# Side-chain changes in a minibinder for the ATP synthase epsilon chain

The target is the ATP synthase epsilon chain from Alphaproteobacteria.

Target sequence: MSERLTFDMVSPEKHLFSAEVDVVTVPGSEGDFGVLANHSPMMSVLRPGIVLVEDGGTTMRYFVQGGFADVTPDGLTILAEQALAVDGDDKDALQDAVTEARSRVEAETDEQKKAEAESILRVLEEIQ

Starting binder sequence: HMTKKELLKEGKKLFKEIEALMAILVAVEAADPTKSNKELAALLRRIIRAKIRRLAPIVYELEQ

A model of the two together, with the target as the first chain:
């Protein structure tokens, strides 16, 4: 019988998601990593990407950017400046994010910032 | 006792402080792994985690 992970995803103004779940896959800056109950403590910057939440055979996907993951013995907390539910009805917000990412790719002159915008666009286009 | 407007302002301030400290932590962890740099990284992690702990009750109160 598996223990459940206490998972909170918050922005500066509200809880975006809060539940006990089976597994969360986190898009860490060094690569994707999975968090289950009793995961070793760690702290990671998030790259723009997908937080995948698995609970009872159901999956939920959130596009995140501007965030951090903090794993403690009490559970996982993700702080996100923006999170959009991929499998919800928020197509307009996802399309706005695509448009913004395209504009940044075309306008951005800094190589690292341009590559970041391109990675965001690639993630968003895969889930459209 | 804080208003929702004051709580929101404090939450946004904490989030920005955490962002700034994480950027410093990333730079420190990318530097040479001297004893001083390892000690600084450990301190930064403690400060960041303390601020994350302050943020959680603010967000909870905003939802009440």
């Amino acid at each position: 019988m598996s223990e459940r992970l206490t998972f909170d995803m918050v922005s500066p103004e509200k809880h975006l998601f809060s539940a006990e779940v089976d597994v969360v896959t986190v898009p860490g800056s060094e690569g994707d990593f999975g968090v289950l109950a009793n995961h070793s403590p760690m702290m990671s910057v998030l790259r723009p990407g997908i937080v995948l939440v698995e609970d009872g055979g159901t999956t939920m996907r959130y596009f995140v950017q501007g965030g951090f993951a903090d794993v403690t013995p009490d559970g996982l907390t993700i702080l996100a400046e923006q999170a959009l539910a991929v499998d919800g009805d928020d197509k307009d917000a996802l399309q706005d994010a695509v448009t913004e990412a395209r504009s940044r790719v075309e306008a951005e002159t800094d190589e690292q910032k341009k590559a970041e915008a391109e990675s965001i666009l690639r993630v968003l286009e895969e889930i459209q | 006792h804080m208003t929702k407007k004051e709580l929101l302002k404090e939450g946004k301030k904490l989030f920005k402080e955490i962002e700034a400290l994480m950027a410093i932590l990333v730079a420190v962890e990318a530097a040479d792994p001297t004893k001083s740099n390892k000690e600084l990284a450990a301190l930064l992690r403690r400060i960041i985690r303390a601020k994350i702990r302050r943020l959680a009750p603010i967000v909870y109160e905003l939802e009440q």

Every structure and binding outcome here is computed, not measured.

Problem 1. Is the binder's Phe15Asp variant predicted to bind worse than the starting sequence, our first working design? Solution. Yes, far worse. Phe15, on binder helix 1, rests against target Pro12, Leu79, Ala80 and Glu81, whereas the aspartate variant cannot be placed reliably. A short acid probably suits this site poorly, since it covers little of the nonpolar surface and brings negative charge near target Glu81.

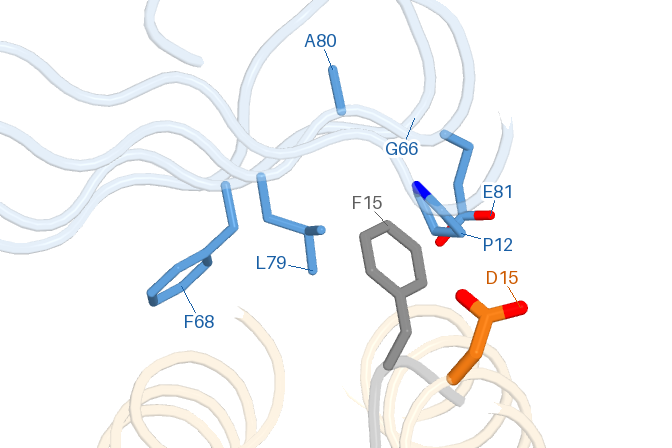
Phe15Asp, with the old side chain in gray, the new one in orange and target residues, including Pro12, Leu79 and Glu81, in blue. Only one of the repeated predictions is pictured each time, with dashes for its possible hydrogen bonds; the text goes by what most predictions agree on, which may be fewer bonds.

Problem 2. Characterise the predicted binding outcome of Phe15Tyr. Solution. Greatly improved binding is expected. The ring still meets target Pro12, Leu79 and Glu81, exchanges Ala80 for Gly67 and Phe68, and now hydrogen bonds to the Gly67 backbone. Binder Ile18 also reaches target Leu79, while binder Ile52 leaves target Asp70 and Leu79. The hydroxyl likely adds a polar anchor while preserving aromatic packing. This becomes the working design.

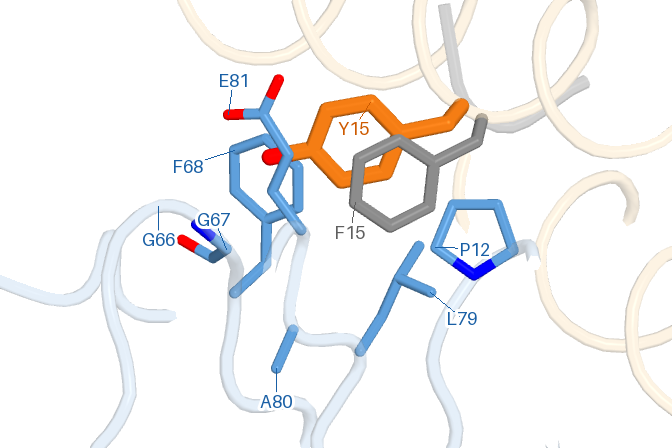
Phe15Tyr beside target Pro12, Gly67, Phe68, Leu79 and Glu81.

Problem 3. Would Arg49Asn disrupt binding to the target? Solution. Yes, predicted binding is severely disrupted. Arg49, on binder helix 2, lies against target Met43, Asp70 and Thr72 and forms a salt bridge with Asp70. With asparagine, no dependable complex emerges, plausibly because the short, neutral amide supplies neither the reach nor the charge.

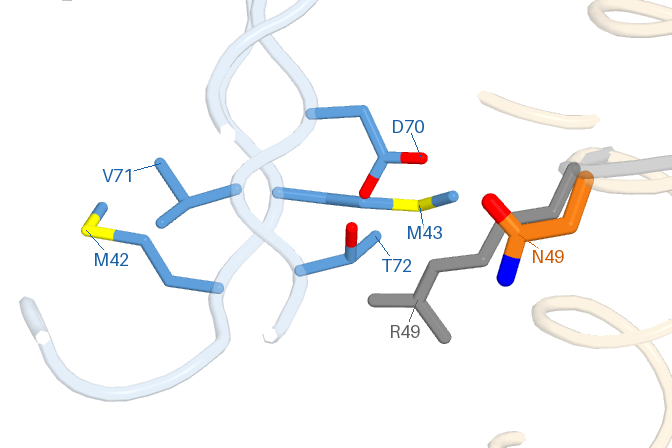
Arg49Asn, overlaid on the earlier design's pose, with target Met43, Asp70 and Thr72.

Problem 4. Does Val59Phe impair binding to the target? Solution. Yes, modelled binding is greatly impaired. Valine on binder helix 2 sits against target Pro12, Lys14 and His15, but phenylalanine meets Val10, Ser11, Pro12 and Leu79. Target Glu13 loses its packing with binder Leu8 and its salt bridge with binder Lys12, and binder Tyr15 leaves target Pro12. The ring seems to find room at the expense of helix 1.

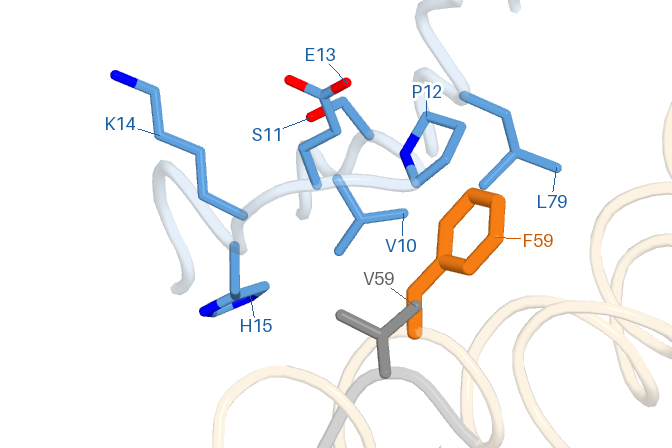
Val59Phe with target Val10 through His15 and Leu79.

Problem 5. Determine whether Ile48Leu retains, exceeds or falls short of the working design's predicted binding. Solution. It falls short. Both side chains reach from binder helix 2 to target Met43, so the contacts do not explain the loss. Isoleucine branches nearer the backbone and may simply fit the methionine better.

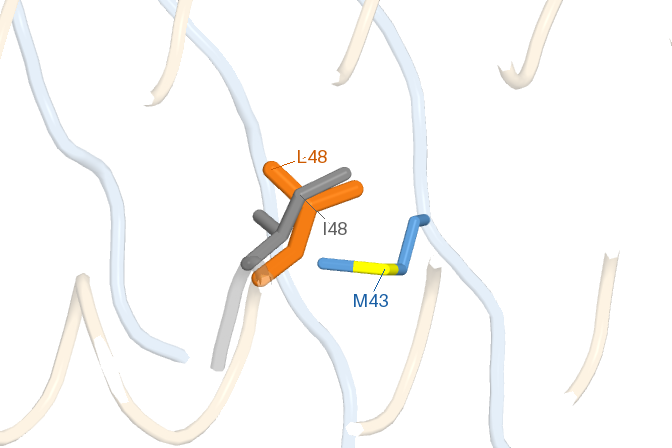
Ile48Leu next to target Met43.

Problem 6. Is Tyr15Ile + Arg45Ile expected to bind worse than the working design? Solution. Yes, far worse. Beforehand, binder Tyr15 packs among target Pro12, Phe68 and Leu79 and bonds to Gly67, while binder Arg45 touches target Meth43's side of the interface. Afterwards, the binder has no reliable placement. Losing the ring and hydroxyl is a likely cause, although this design does not separate the two changes.

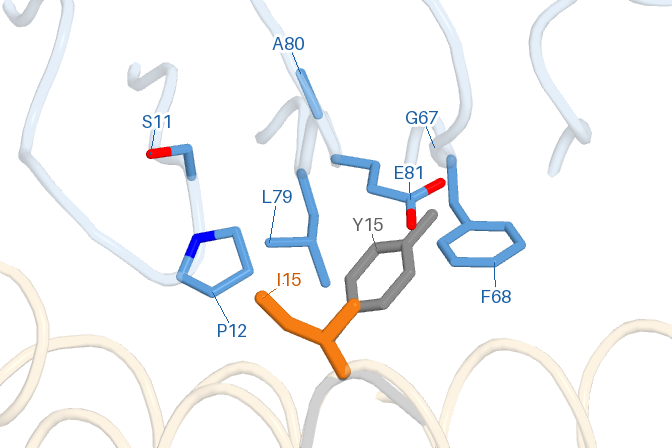
Tyr15Ile, overlaid on the earlier design's pose, with target Pro12, Gly67, Phe68 and Leu79.

Problem 7. Characterise the binding outcome of Ile48Gly. Solution. Impaired binding is predicted. Glycine only grazes target Met43, which isoleucine packs against. Binder Met22 and Ile52 gain contact with target Val45 and Asp70 respectively, but binder Ile18 loses target Leu79. Taken with the leucine variant, this suggests that both bulk and shape matter at binder position 48.

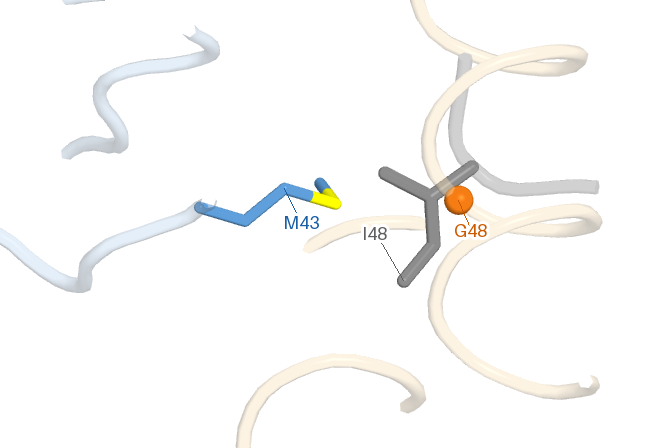
Ile48Gly next to target Met43.

Problem 8. Would Arg45Val in the binder disrupt binding? Solution. No, predicted binding looks about the same. Valine contacts target Met43 from helix 2 just as arginine does, so a small nonpolar group appears sufficient and the charge dispensable. With no clear gain, the working design keeps Arg45.

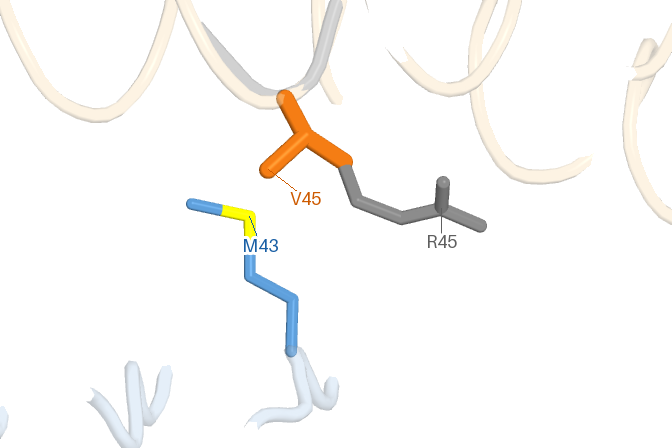
Binder Arg45Val beside target Met43.

Problem 9. Does Ile18Val + Leu62Ile impair binding? Solution. No, it improves predicted binding. On binder helix 1, the smaller Val18 preserves isoleucine's contacts with target Phe68 and Leu79. Near the end of helix 2, binder Leu62 rests on target Glu13, whereas Ile62 only brushes target Pro12 and Glu13. These contacts offer no clear reason for the gain, and neither change can be credited alone. Both enter the working design.

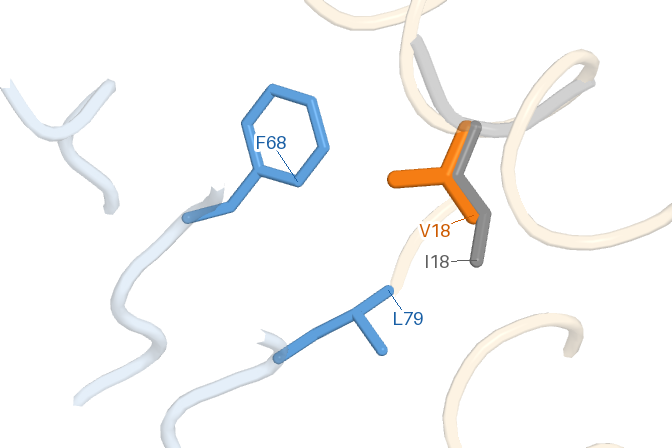
Ile18Val with target Phe68 and Leu79.

Problem 10. Determine whether Arg45Gln + Glu63Leu retains, exceeds or falls short of the working design's computed binding. Solution. It falls far short. Binder Gln45 keeps the contact with target Met43. Binder Glu63 lies against target Lys14 and hydrogen bonds to the His15 backbone, while leucine merely skims target Lys14 and Leu16. Binder Val59 also loses target Lys14 and His15, and binder Leu55 loses target Pro12. Since position 45 tolerates valine, the missing hydrogen bond is the likelier cause, though it is not isolated.

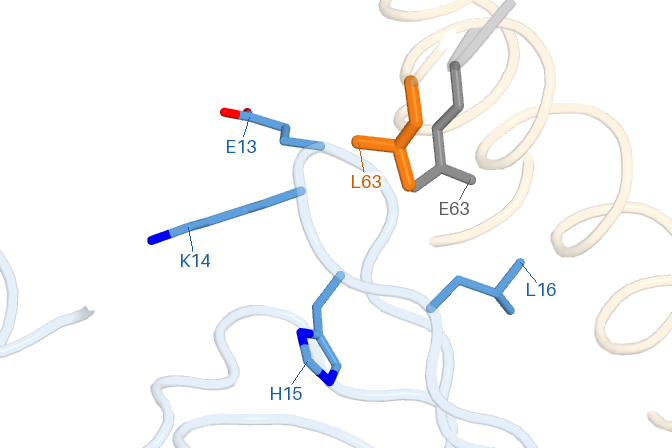
Glu63Leu with target Glu13, Lys14, His15 and Leu16.

Problem 11. Is Tyr15Arg + Val59Trp predicted to bind worse than the working design? Solution. Yes, far worse, with no trustworthy bound arrangement. Arginine replaces the binder ring anchored at target Gly67, and tryptophan replaces a valine nestled among target Val10, Pro12, Lys14 and His15. Lost aromatic packing, crowding or both could be responsible.

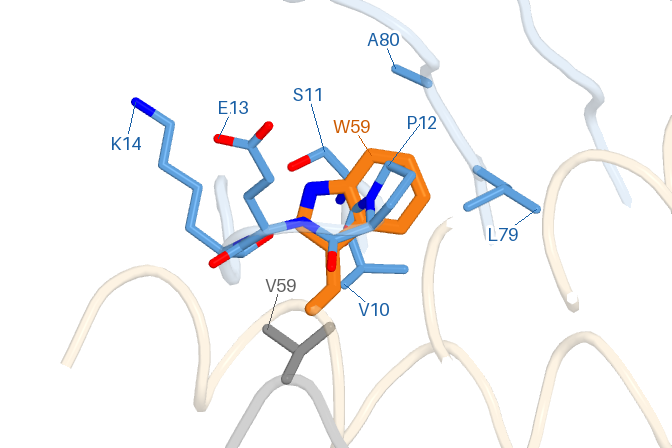
Val59Trp, overlaid on the earlier design's pose, with target Val10, Pro12, Lys14 and Leu79.

Problem 12. Characterise the binding outcome of Leu25Ile + Ile62Met. Solution. Modelled binding is greatly impaired. Leu25 on binder helix 1 touches target Met43, but isoleucine there holds no consistent contact. Binder Met62 rests on target Glu13 more fully than Ile62 does, while binder Leu55 loses target Pro12. Thinner packing around target Met43 may contribute, but the two changes cannot be disentangled.

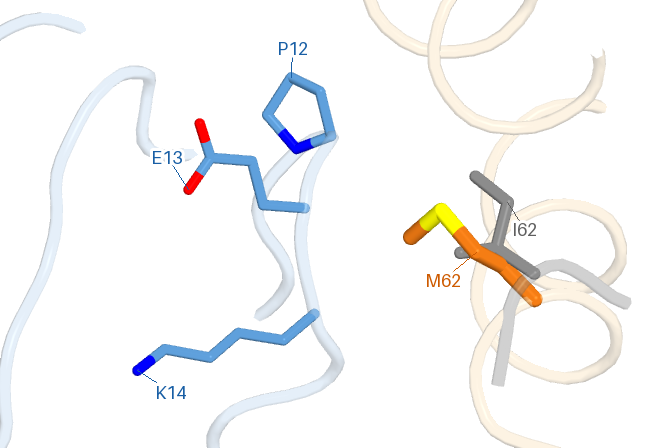
Ile62Met with target Pro12, Glu13 and Lys14.

Problem 13. Would Val59Asn disrupt binding? Solution. No, computed binding looks essentially undisturbed. Asparagine gives up valine's packing against target Val10, Pro12 and His15, keeps Lys14, and hydrogen bonds to the backbones of Ser11 and Lys14. Binder Leu55 and Glu63 lose their packing with target Pro12 and Lys14 respectively. The compact amide's bonds seem to offset these losses. The working design keeps Val59.

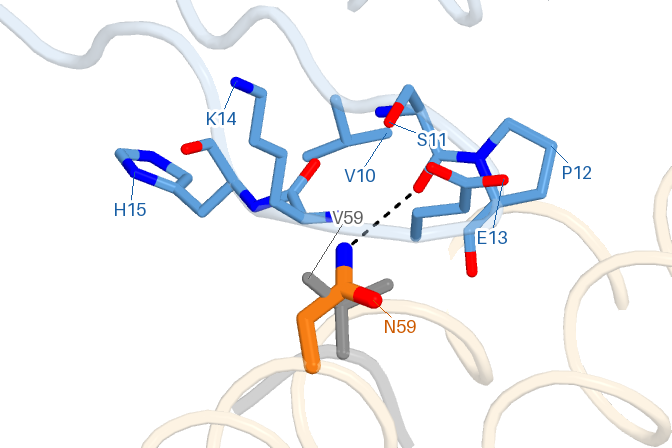
Val59Asn with target Val10 through His15.

Problem 14. Does Ile62Trp impair binding? Solution. Yes, predicted binding is severely impaired. Tryptophan lies against target Glu13, which isoleucine only brushes. Binder Lys12 also gains packing there, binder Arg53 forms a salt bridge with target Asp74, and binder Tyr60 hydrogen bonds to target His15. These gains leave the result unexplained, and they show that added contacts need not mean a better design.

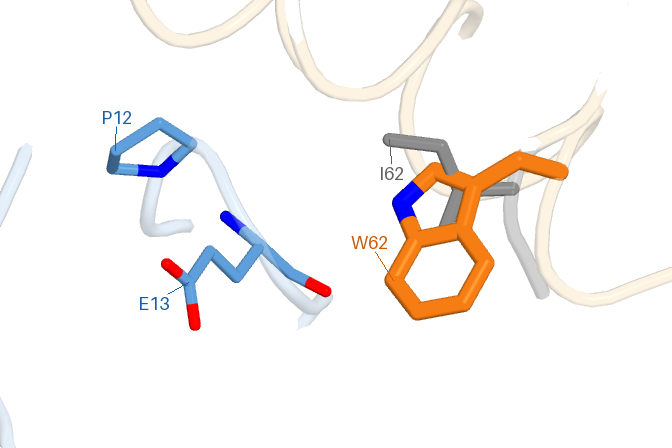
Ile62Trp beside target Pro12 and Glu13.

Problem 15. Determine whether Tyr15Glu retains, exceeds or falls short of the working design's expected binding. Solution. It falls far short. Tyrosine's packing and its bond to target Gly67 give way to a complex too uncertain to interpret. As with aspartate, an acid probably fares poorly between target Pro12 and Leu79, especially with Glu81 nearby.

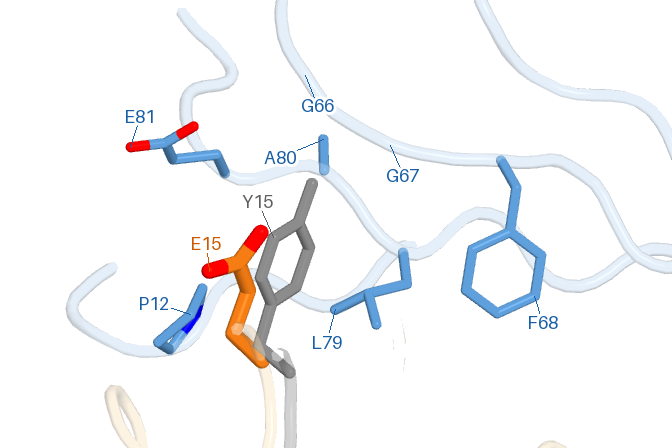
Tyr15Glu with target Pro12, Gly67, Leu79 and Glu81.

Problem 16. Is Val18Met predicted to bind worse than the working design? Solution. No, it is about equivalent. Methionine keeps valine's contacts with target Phe68 and Leu79. Target Phe68 trades binder Tyr15 and Glu19 for binder Ile48 and Ile52, and binder Lys16 gains a salt bridge with target Glu81. The flexible side chain seems to be accommodated by an even exchange of contacts. The working design keeps Val18.

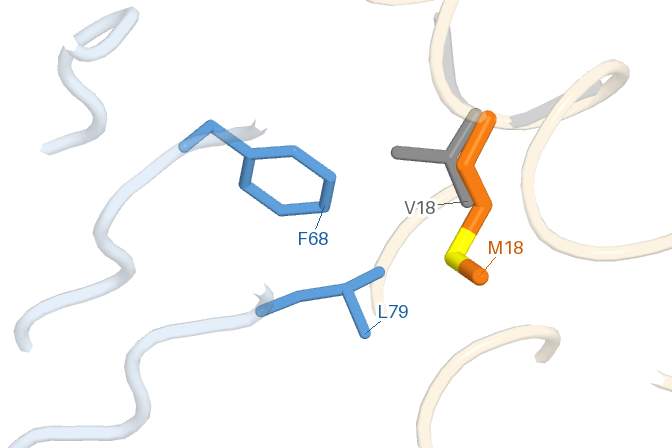
Val18Met with target Phe68 and Leu79.

Problem 17. Characterise the binding outcome of Leu55Val. Solution. Improved binding is predicted. On binder helix 2, leucine touches target Pro12 and Leu79, while valine touches Val10 and Leu79. Binder Met22 gains target Ser44 and Val45, and binder Ile52 regains target Leu79, though binder Val59 and Glu63 lose target Val10 and Lys14 respectively. The shorter side chain may let both helices settle better on the target's strands. Val55 joins the working design.

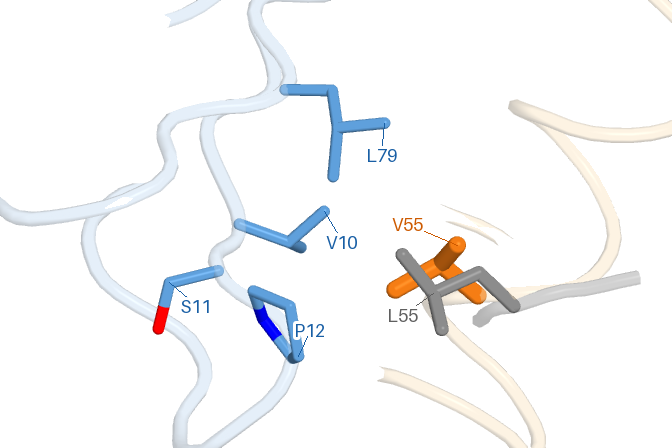
Leu55Val with target Val10, Ser11, Pro12 and Leu79.

Problem 18. Would Val55Glu disrupt binding? Solution. Yes, modelled binding is badly disrupted. The binder sits differently on the target, and glutamate finds no lasting partner. Valine faces the nonpolar target residues Val10 and Leu79, where burying a charge would probably be costly.

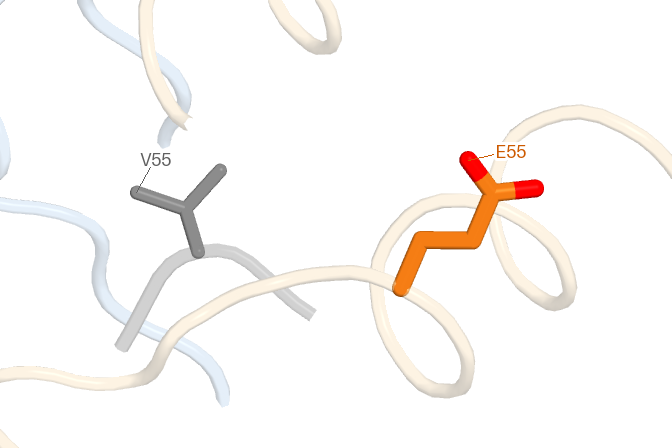
Val55Glu, with the earlier binder overlaid on the variant's pose.

Problem 19. Does Val18Phe impair binding? Solution. Yes, predicted binding is greatly impaired. Phenylalanine still contacts target Phe68 and Leu79, and binder Ile48 gains target Phe68. However, binder Tyr15 loses its packing and hydrogen bond at target Gly67, instead touching target Ser11 and bonding to the Val10 backbone. Unlike flexible methionine, the rigid ring appears to push the neighbouring tyrosine out of place.

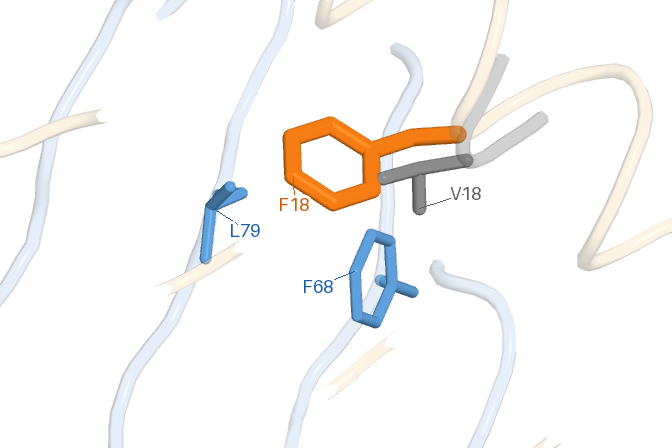
Val18Phe with target Phe68 and Leu79.

The best design overall is design 17, which carries Phe15Tyr + Ile18Val + Leu55Val + Leu62Ile. It is predicted to bind far better than the start, with a confidently modelled interface.

Final binder sequence: HMTKKELLKEGKKLYKEVEALMAILVAVEAADPTKSNKELAALLRRIIRAKIRRVAPIVYEIEQ

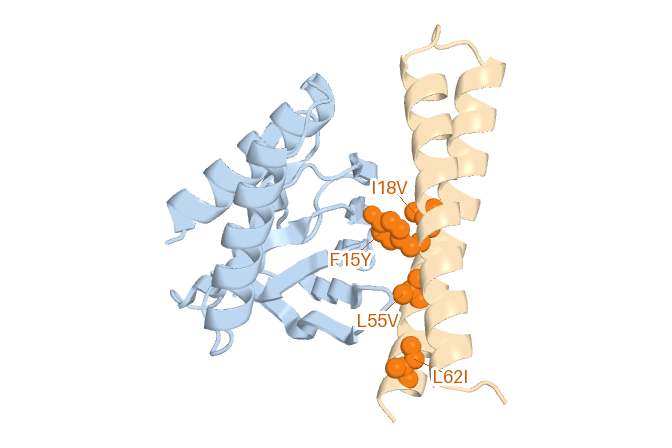
The whole final complex, with the target in pale blue, the binder in pale orange and side chains that differ from the start as orange spheres.

On binder helix 1, the predictions favor tyrosine at position 15, packed among target Pro12, Phe68 and Leu79 and hydrogen bonded to the Gly67 backbone. Binder position 18 suits a compact or flexible nonpolar residue, such as valine or methionine, while binder Met22 and Leu25 cover target Met43.

On binder helix 2, they favor Ile48 against target Met43, Arg49 paired with target Asp70, and Val55 against target Val10 and Leu79. Binder position 59 takes a small side chain, either valine for packing or asparagine for backbone bonds. Binder Glu63 is probably worth keeping for its bond to the target His15 backbone. Binder position 45 accepts arginine or valine, and the support for Ile62 comes only together with Val18.

The predictions disfavor acids at binder positions 15 and 55, bulky rings at 18, 59 and 62, leucine or glycine at 48, and a short neutral residue at 49.